The site on this DUF3972 domain-containing protein from Helicobacter posed the problem of covering a long, mostly nonpolar surface with a small soluble protein. Leucine, isoleucine and aromatic side chains lined its helices and an adjoining loop, with a few charged groups among them.

Target sequence: MHQLINLDHFSALTNITKEELDSKLIHEYSGEKFIHPIDAINIFLQKIDNQLLAIDMNGNILEPIFLEKTIQTITFFYETLLKNKTEASTDIIQENQLLKNTLVSLQEECQTYQLQIQNLQKEVDKKNEEIEFLQRKYKLMWGKVSNIGGIKD

The starting design was a two-helix minibinder of 63 residues: SKMSLEELVKKVEEYIKDLKEAFEELIEVVSDEDGDEEEIEEAKEKVKKIIKAILELLAEMYQ

Folding the sequences together gives this model.
Amino acid sequence: MHQLINLDHFSALTNITKEELDSKLIHEYSGEKFIHPIDAINIFLQKIDNQLLAIDMNGNILEPIFLEKTIQTITFFYETLLKNKTEASTDIIQENQLLKNTLVSLQEECQTYQLQIQNLQKEVDKKNEEIEFLQRKYKLMWGKVSNIGGIKD
Amino acid sequence: SKMSLEELVKKVEEYIKDLKEAFEELIEVVSDEDGDEEEIEEAKEKVKKIIKAILELLAEMYQ
Repeated sequence: MHQLINLDHFSALTNITKEELDSKLIHEYSGEKFIHPIDAINIFLQKIDNQLLAIDMNGNILEPIFLEKTIQTITFFYETLLKNKTEASTDIIQENQLLKNTLVSLQEECQTYQLQIQNLQKEVDKKNEEIEFLQRKYKLMWGKVSNIGGIKD
Repeated sequence: SKMSLEELVKKVEEYIKDLKEAFEELIEVVSDEDGDEEEIEEAKEKVKKIIKAILELLAEMYQ
């Protein structure tokens, strides 16, 4: 399953505006804009680097909210990843179980066909034995008819 | 090859703990009247390395 991050959510969380983003990284579906997680992570790394550069000797820029927002953004990426892995794993497990059930059903059907084939083979063998018996009976009757009719020539 | 989800959870939790500690060190160094620019830059780089490690780990798992 392909997971994209809602751009509005990413922008609100990181305070990175849509105008700061390369338009090639933005994907639009059904009127909503999205970004690949890898691209979002790289953009966020650039923001962190710039914010750290802005810290000066007076400490005026580095606030407790910086740590909180950074952890919130990392947590967002982490939870999005877990949701994606969990949903994909659940879908795969369900599909695997359905395939296993289908395989068992097909194996049972094959076993049923094998039994039917065996029974038909027995029936064919029985019919062949009947044919052989009738052929012997016919040859005996034919020999009797030939002797009575004086066919020896 | 990718690590298991359980290993990922453990690593992320460890990195976040390290990040909080590194950030507290950065705040202390920046707030210290006796701190110098080299100590501040070292603390910044430590924070940056931990954030980068977490995000690169997550990026690998997304691929």

All structures and binding outcomes here were predicted by computation, and none was measured in an experiment. Each round mutated the parent sequence, the best design up to that point, which was replaced only when a variant ranked higher. Residues belong to the binder unless marked as the target's.

## Round 1: L5I + L26T

In the first helix, L5 rested on target L82 and L26 on target L62. The variant ranked lower than the starting design and was dropped. It could not be placed reliably on the target. Threonine may have covered target L62 poorly, but the two mutations were not separated.

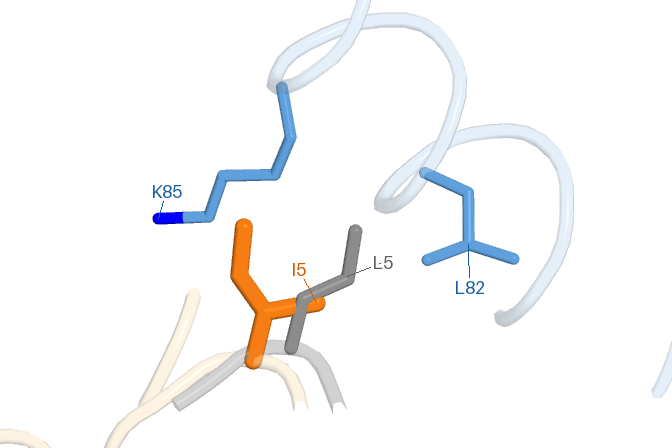
L5I near target L82 and K85, with the old side chain in gray, the new one in orange and target residues in blue. In every panel, a dashed line is a polar contact in that particular model; some don't hold up in repeat predictions, and the text doesn't count them.

## Round 2: K44V + Y62A

In the second helix, K44 lay against target L52 and I55 and hydrogen-bonded to their backbone. Y62 touched target P37, I41 and L81 and hydrogen-bonded to the backbone of target F77 and L81. The pair was computed to be favorable and gave the new parent sequence.

V44 only grazed the target, while A62 met target I38 and L81. The binder shifted, bringing I16 onto target I74 and E13 into a hydrogen bond with target Y78. These gains may have outweighed the losses, which included the salt bridge from K48 to target D49.

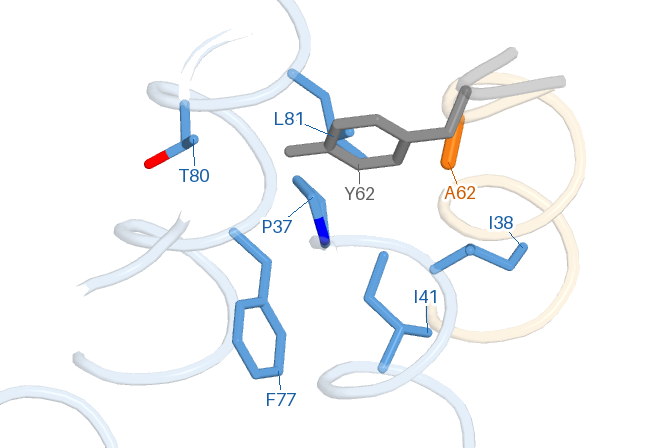
Y62A among target P37, I38, I41, F77 and L81.

## Round 3: A62S

A62, at the end of the second helix, sat against target I38 and L81. Serine ranked lower. It kept the contact with target L81 but lost target I38, suggesting that a hydroxyl suited this nonpolar spot less well than a plain methyl group.

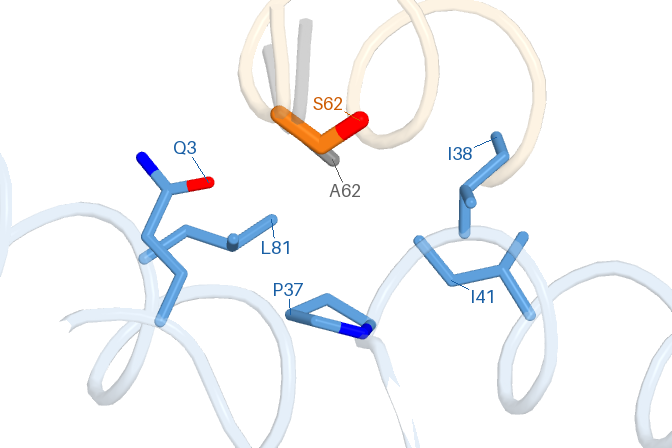
A62S beside target P37, I38, I41 and L81.

## Round 4: I51F + L55R

Midway along the second helix, I51 contacted target I48 and T70, and L55 contacted target I41, F44 and L45. The mutations were computed to be strongly unfavorable, and no dependable binding mode emerged. A charge buried among hydrophobic residues, a crowding ring, or both could have been responsible.

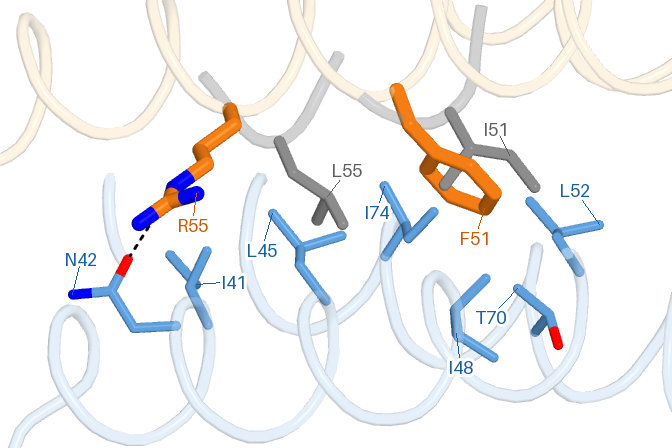
I51F + L55R with target I41, L45, I48, T70 and I74.

## Round 5: I16S + M61L

I16 leaned on target I74. M61 touched target Y78, L81 and L82 and made a backbone hydrogen bond to target K85. This variant ranked lower, with its placement uncertain. Loss of nonpolar cover at position 16 was a plausible cause, although serine was not tested alone.

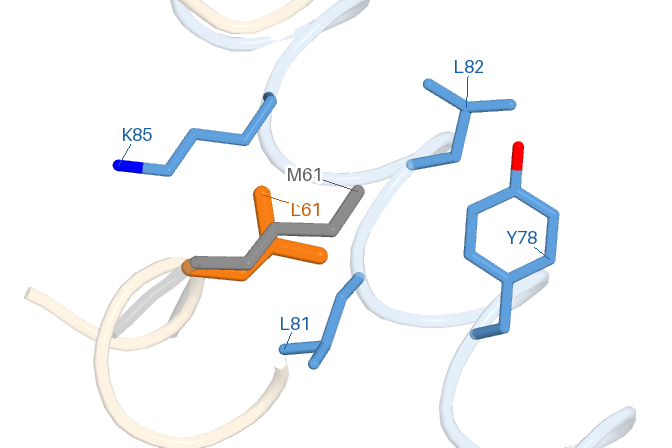
M61L laid onto the parent sequence's pose, near target Y78, L81, L82 and K85.

## Round 6: A62W

The parent sequence still had A62 against target I38 and L81. Tryptophan was computed to be unfavorable and left no trustworthy contacts to inspect. Taken with the serine result, this suggested that the position preferred a side chain both small and nonpolar.

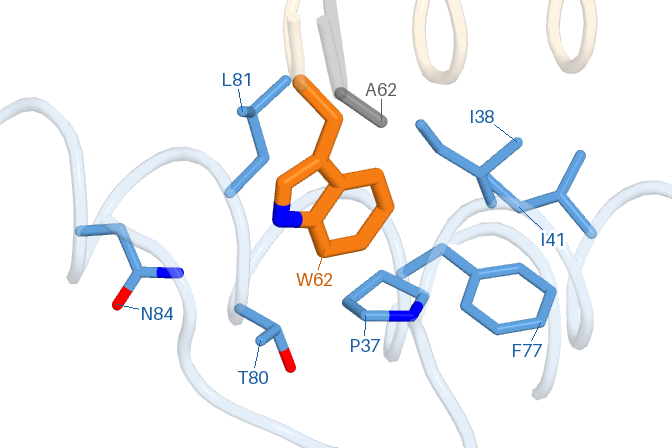
A62W amid target I38, I41, F77, L81 and N84.

## Round 7: F23V

F23 reached from the first helix to target L67 and I71. Valine ranked higher and was carried forward. It retained target L67, while V47 gained target L62 and I54 regained target I74. Removing the ring probably let the second helix settle more closely.

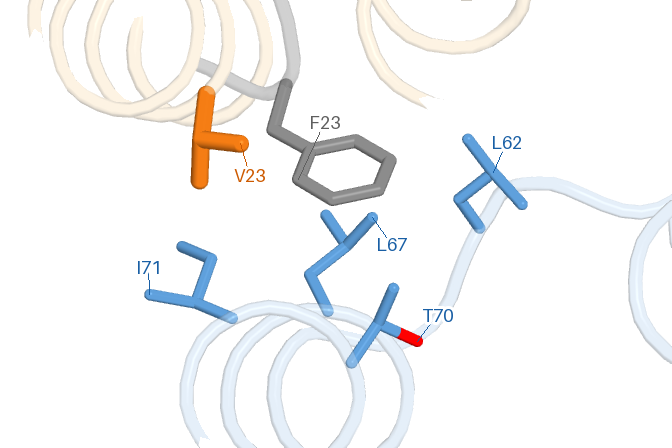
F23V facing target L62, L67, T70 and I71.

## Round 8: K20W + K52A

K20 lay along target I71, and K52 formed a salt bridge with target D49. The double mutant ranked much lower. W20 still touched target I71, but A52 had no lasting partner, and the binder moved, rearranging the contacts of its second helix. Either the bulky indole or the removal of the long side chain at position 52 could have driven the shift.

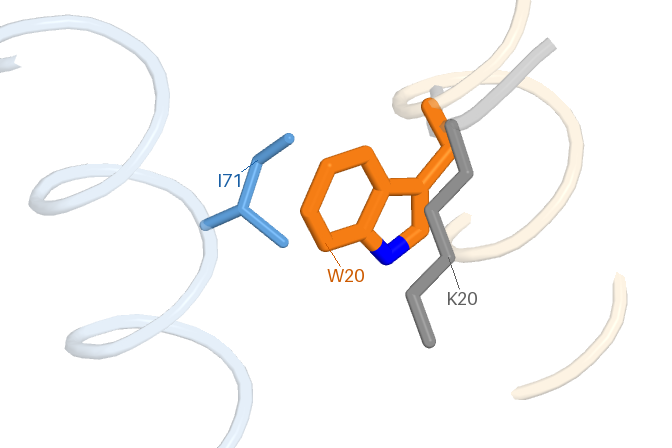
K20W next to target I71.

## Round 9: L55F + L58V

L55 was surrounded by target F44, L45, I48, I74 and F77, and L58 by target I41, I74, Y78 and L81. Replacing both was computed to be highly unfavorable, and the complex had no reliable arrangement. Since both replacements were nonpolar, side-chain shape apparently mattered at one or both positions.

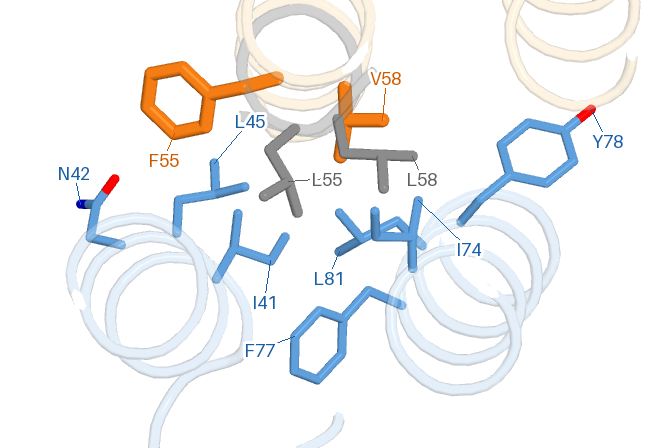
L55F + L58V among target I41, L45, I74, F77, Y78 and L81.

## Round 10: V30K + K48R

V30 touched target I61, while K48 rested on target L52 and paired with target D56. The variant ranked higher and became the parent sequence. K30 lay against target L62 in the loop, and R48 kept target L52 while bridging to target D49. K52 gave up that aspartate and met target L45, and I51 gained target I48 and I74. The benefit may have come from this broader repacking, with neither mutation isolated.

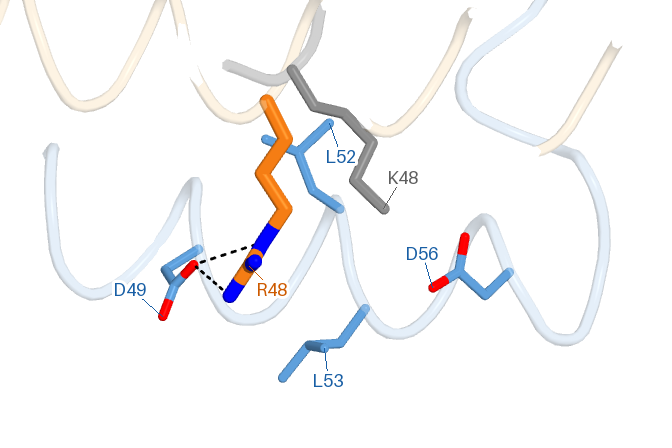
K48R with target D49, L52, L53 and D56.

## Round 11: K10E + V23A

K10 had no persistent contact with the target, whereas V23 touched target L67 and I71. The ranking was essentially unchanged, so the parent sequence stayed. A23 reached only target L67, and K30 left target L62, but I51 picked up target T70, which may have offset those losses.

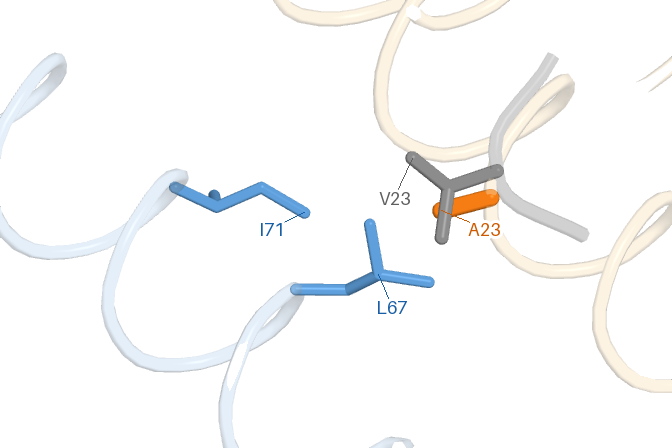
V23A beside target L67 and I71.

## Round 12: L5M + R48D

L5 contacted target K85, and R48 contacted target L52 and bridged to target D49. The pair was computed to be about neutral and was not kept. M5 and D48 still touched target K85 and L52, respectively. K52 took over the salt bridge to target D49, which may explain why the charge reversal was tolerated.

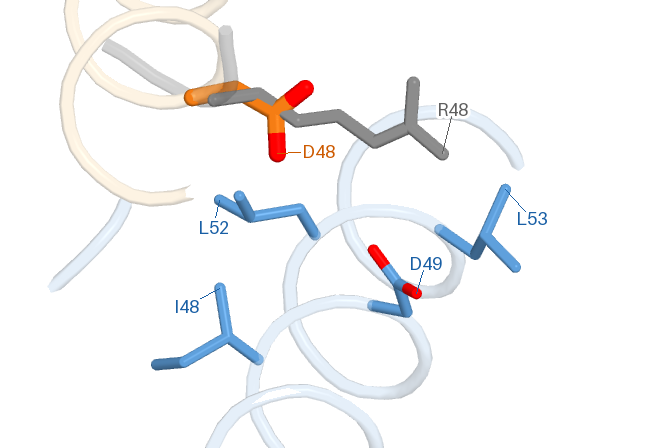
R48D near target I48, D49, L52 and L53.

## Round 13: L19W + I54M

On opposite helices, L19 met target I71 and I54 met target I74. This combination ranked far lower. Both new residues kept those partners and W19 added target L67, but E13 lost its hydrogen bond to target Y78 and I16 came off target I74. The bulkier or longer side chains may have propped up part of the first helix.

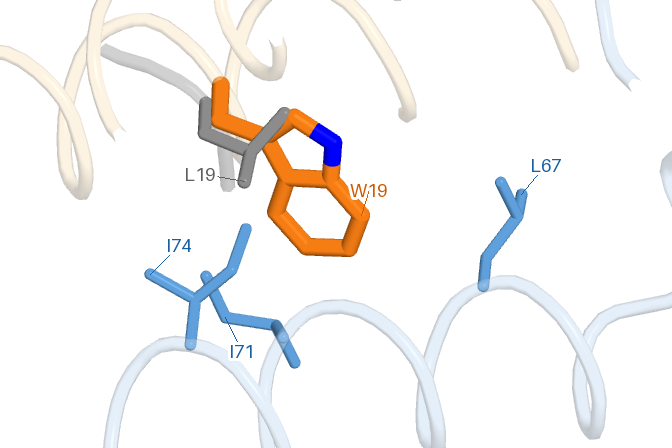
L19W with target L67, I71 and I74.

## Round 14: I40F + I51V + M61L

I40 made no consistent target contact, I51 touched target I48 and I74, and M61 lay on target Y78, L81 and L82 with a backbone hydrogen bond to target K85. The triple mutation was computed to be favorable and entered the parent sequence.

F40 spread over target loop residues I55, D56 and M57, V51 added target L52, and L61 touched target L81 and K85. The new loop coverage was a likely contributor, though not isolated. The presence of M61L here also pointed toward I16S as the liability in round 5.

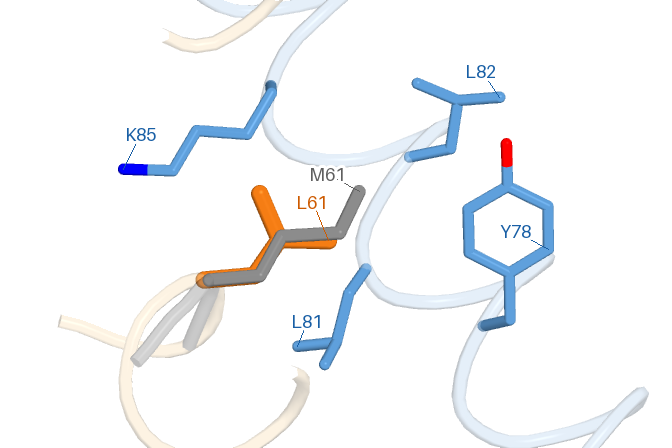
M61L alongside target Y78, L81, L82 and K85.

## Round 15: K20Y

K20 still rested on target I71. Tyrosine ranked about level with lysine and was not adopted. It made the same contact, so the ring apparently added little. This tolerance hinted that the result of round 8 arose from K52A or from the greater size of tryptophan.

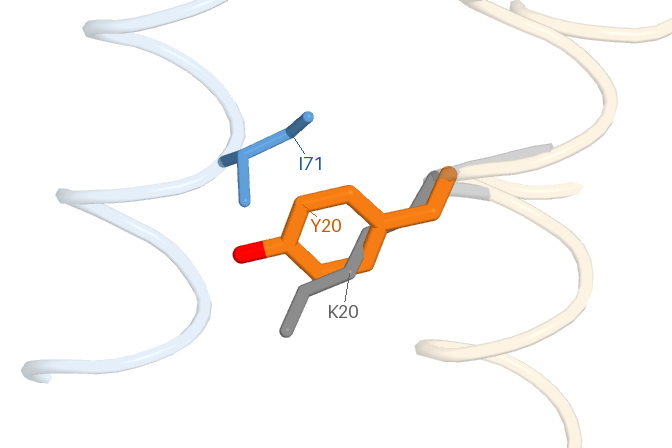
K20Y against target I71.

## Round 16: K30G + R48Y

K30 touched target L62 and hydrogen-bonded to its backbone, while R48 bridged to target D49 and lay across target L52 and L53. The variant ranked much lower. G30 had no stable contact, and Y48 sat among target I48, L52, I55, L62 and F66 in a shifted complex. K20, L26 and F40 each lost a partner. Releasing the loop, accommodating the ring, or weakening the helix with glycine might have caused the displacement.

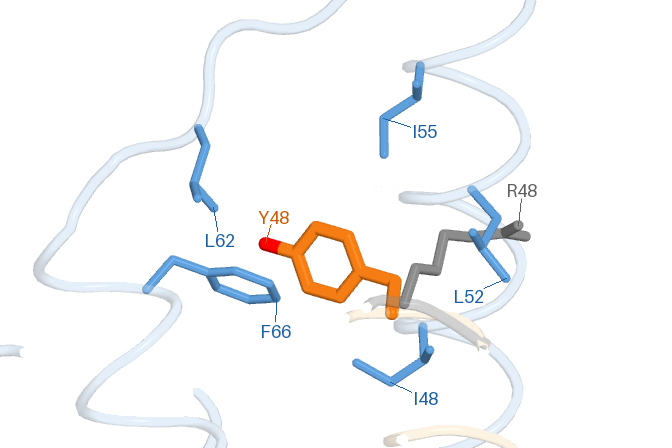
R48Y with the old binder laid onto the new pose, among target I48, L52, I55, L62 and F66.

## Round 17: E41R + I54V

E41 had no regular partner on the target, and I54 touched target I74. The pair was computed to be favorable and was retained. R41 likewise had no partner, V54 kept target I74, and L55 now reached that residue too. The smaller valine may have made room for its neighbor, but an effect of the charge change could not be excluded.

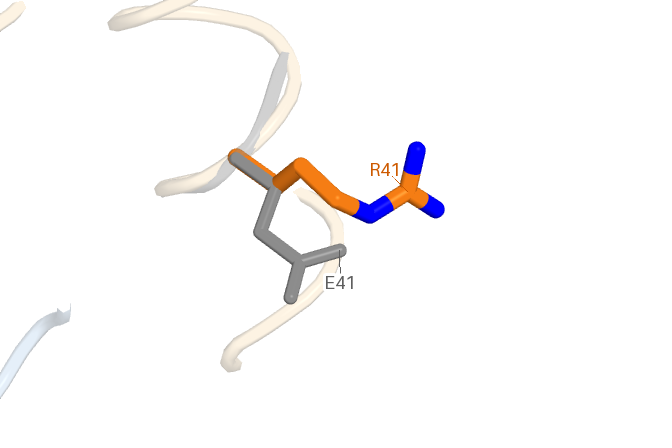
E41R, with no target residue near enough to be drawn.

## Round 18: V23I

V23 sat between target L67 and I71. Isoleucine ranked lower, so valine stayed. I23 touched the same residues, but K30 and F40 lost target L62, and V51 lost target L52. As with phenylalanine, extra bulk here seemed to disturb packing elsewhere.

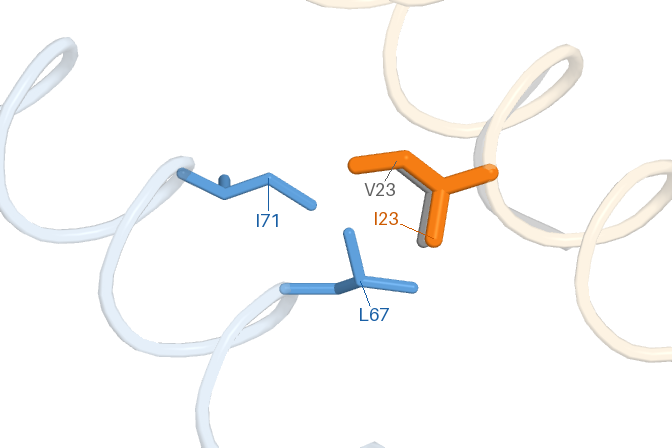
V23I facing target L67 and I71.

## The final design and what the target favored

The best design came from round 17. It carried F23V + V30K + I40F + E41R + K44V + K48R + I51V + I54V + M61L + Y62A, ranked far higher than the start and had a confidently predicted interface.

Final sequence: SKMSLEELVKKVEEYIKDLKEAVEELIEVKSDEDGDEEEFREAVEKVRKIVKAVLELLAELAQ

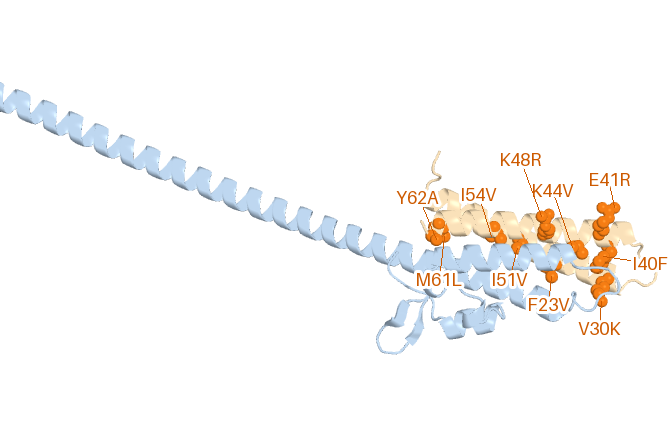
The final complex, with the target in pale blue, the binder in pale orange and side chains that differ from the start as orange spheres.

The predictions favored a continuous nonpolar face built mainly from modest aliphatic side chains. On the second helix, L55 covered target I41, F44, L45, I74 and F77, and L58 covered target Y78 and L81, with valines at positions 51 and 54 meeting target I74. On the first helix, I16 and L19 covered target I74 and I71, and E13 hydrogen-bonded to target Y78. Single mutations gave the clearest preferences: valine over larger residues at position 23, and alanine over serine or tryptophan at position 62.

Toward the target loop, the favored designs used larger side chains, with F40 over target I55 to M57 and K30 on target L62. They also offered target D49 a positive partner, for which either R48 or K52 appeared to serve. Position 20 accepted lysine or tyrosine.

The predictions disfavored variants that put rings or charge into the central positions 19, 51 and 55, or that cut back the side chains at 16, 26, 30, 52 or 58. Those mutations all came in pairs, so the warning applied more firmly to the combinations than to any one residue.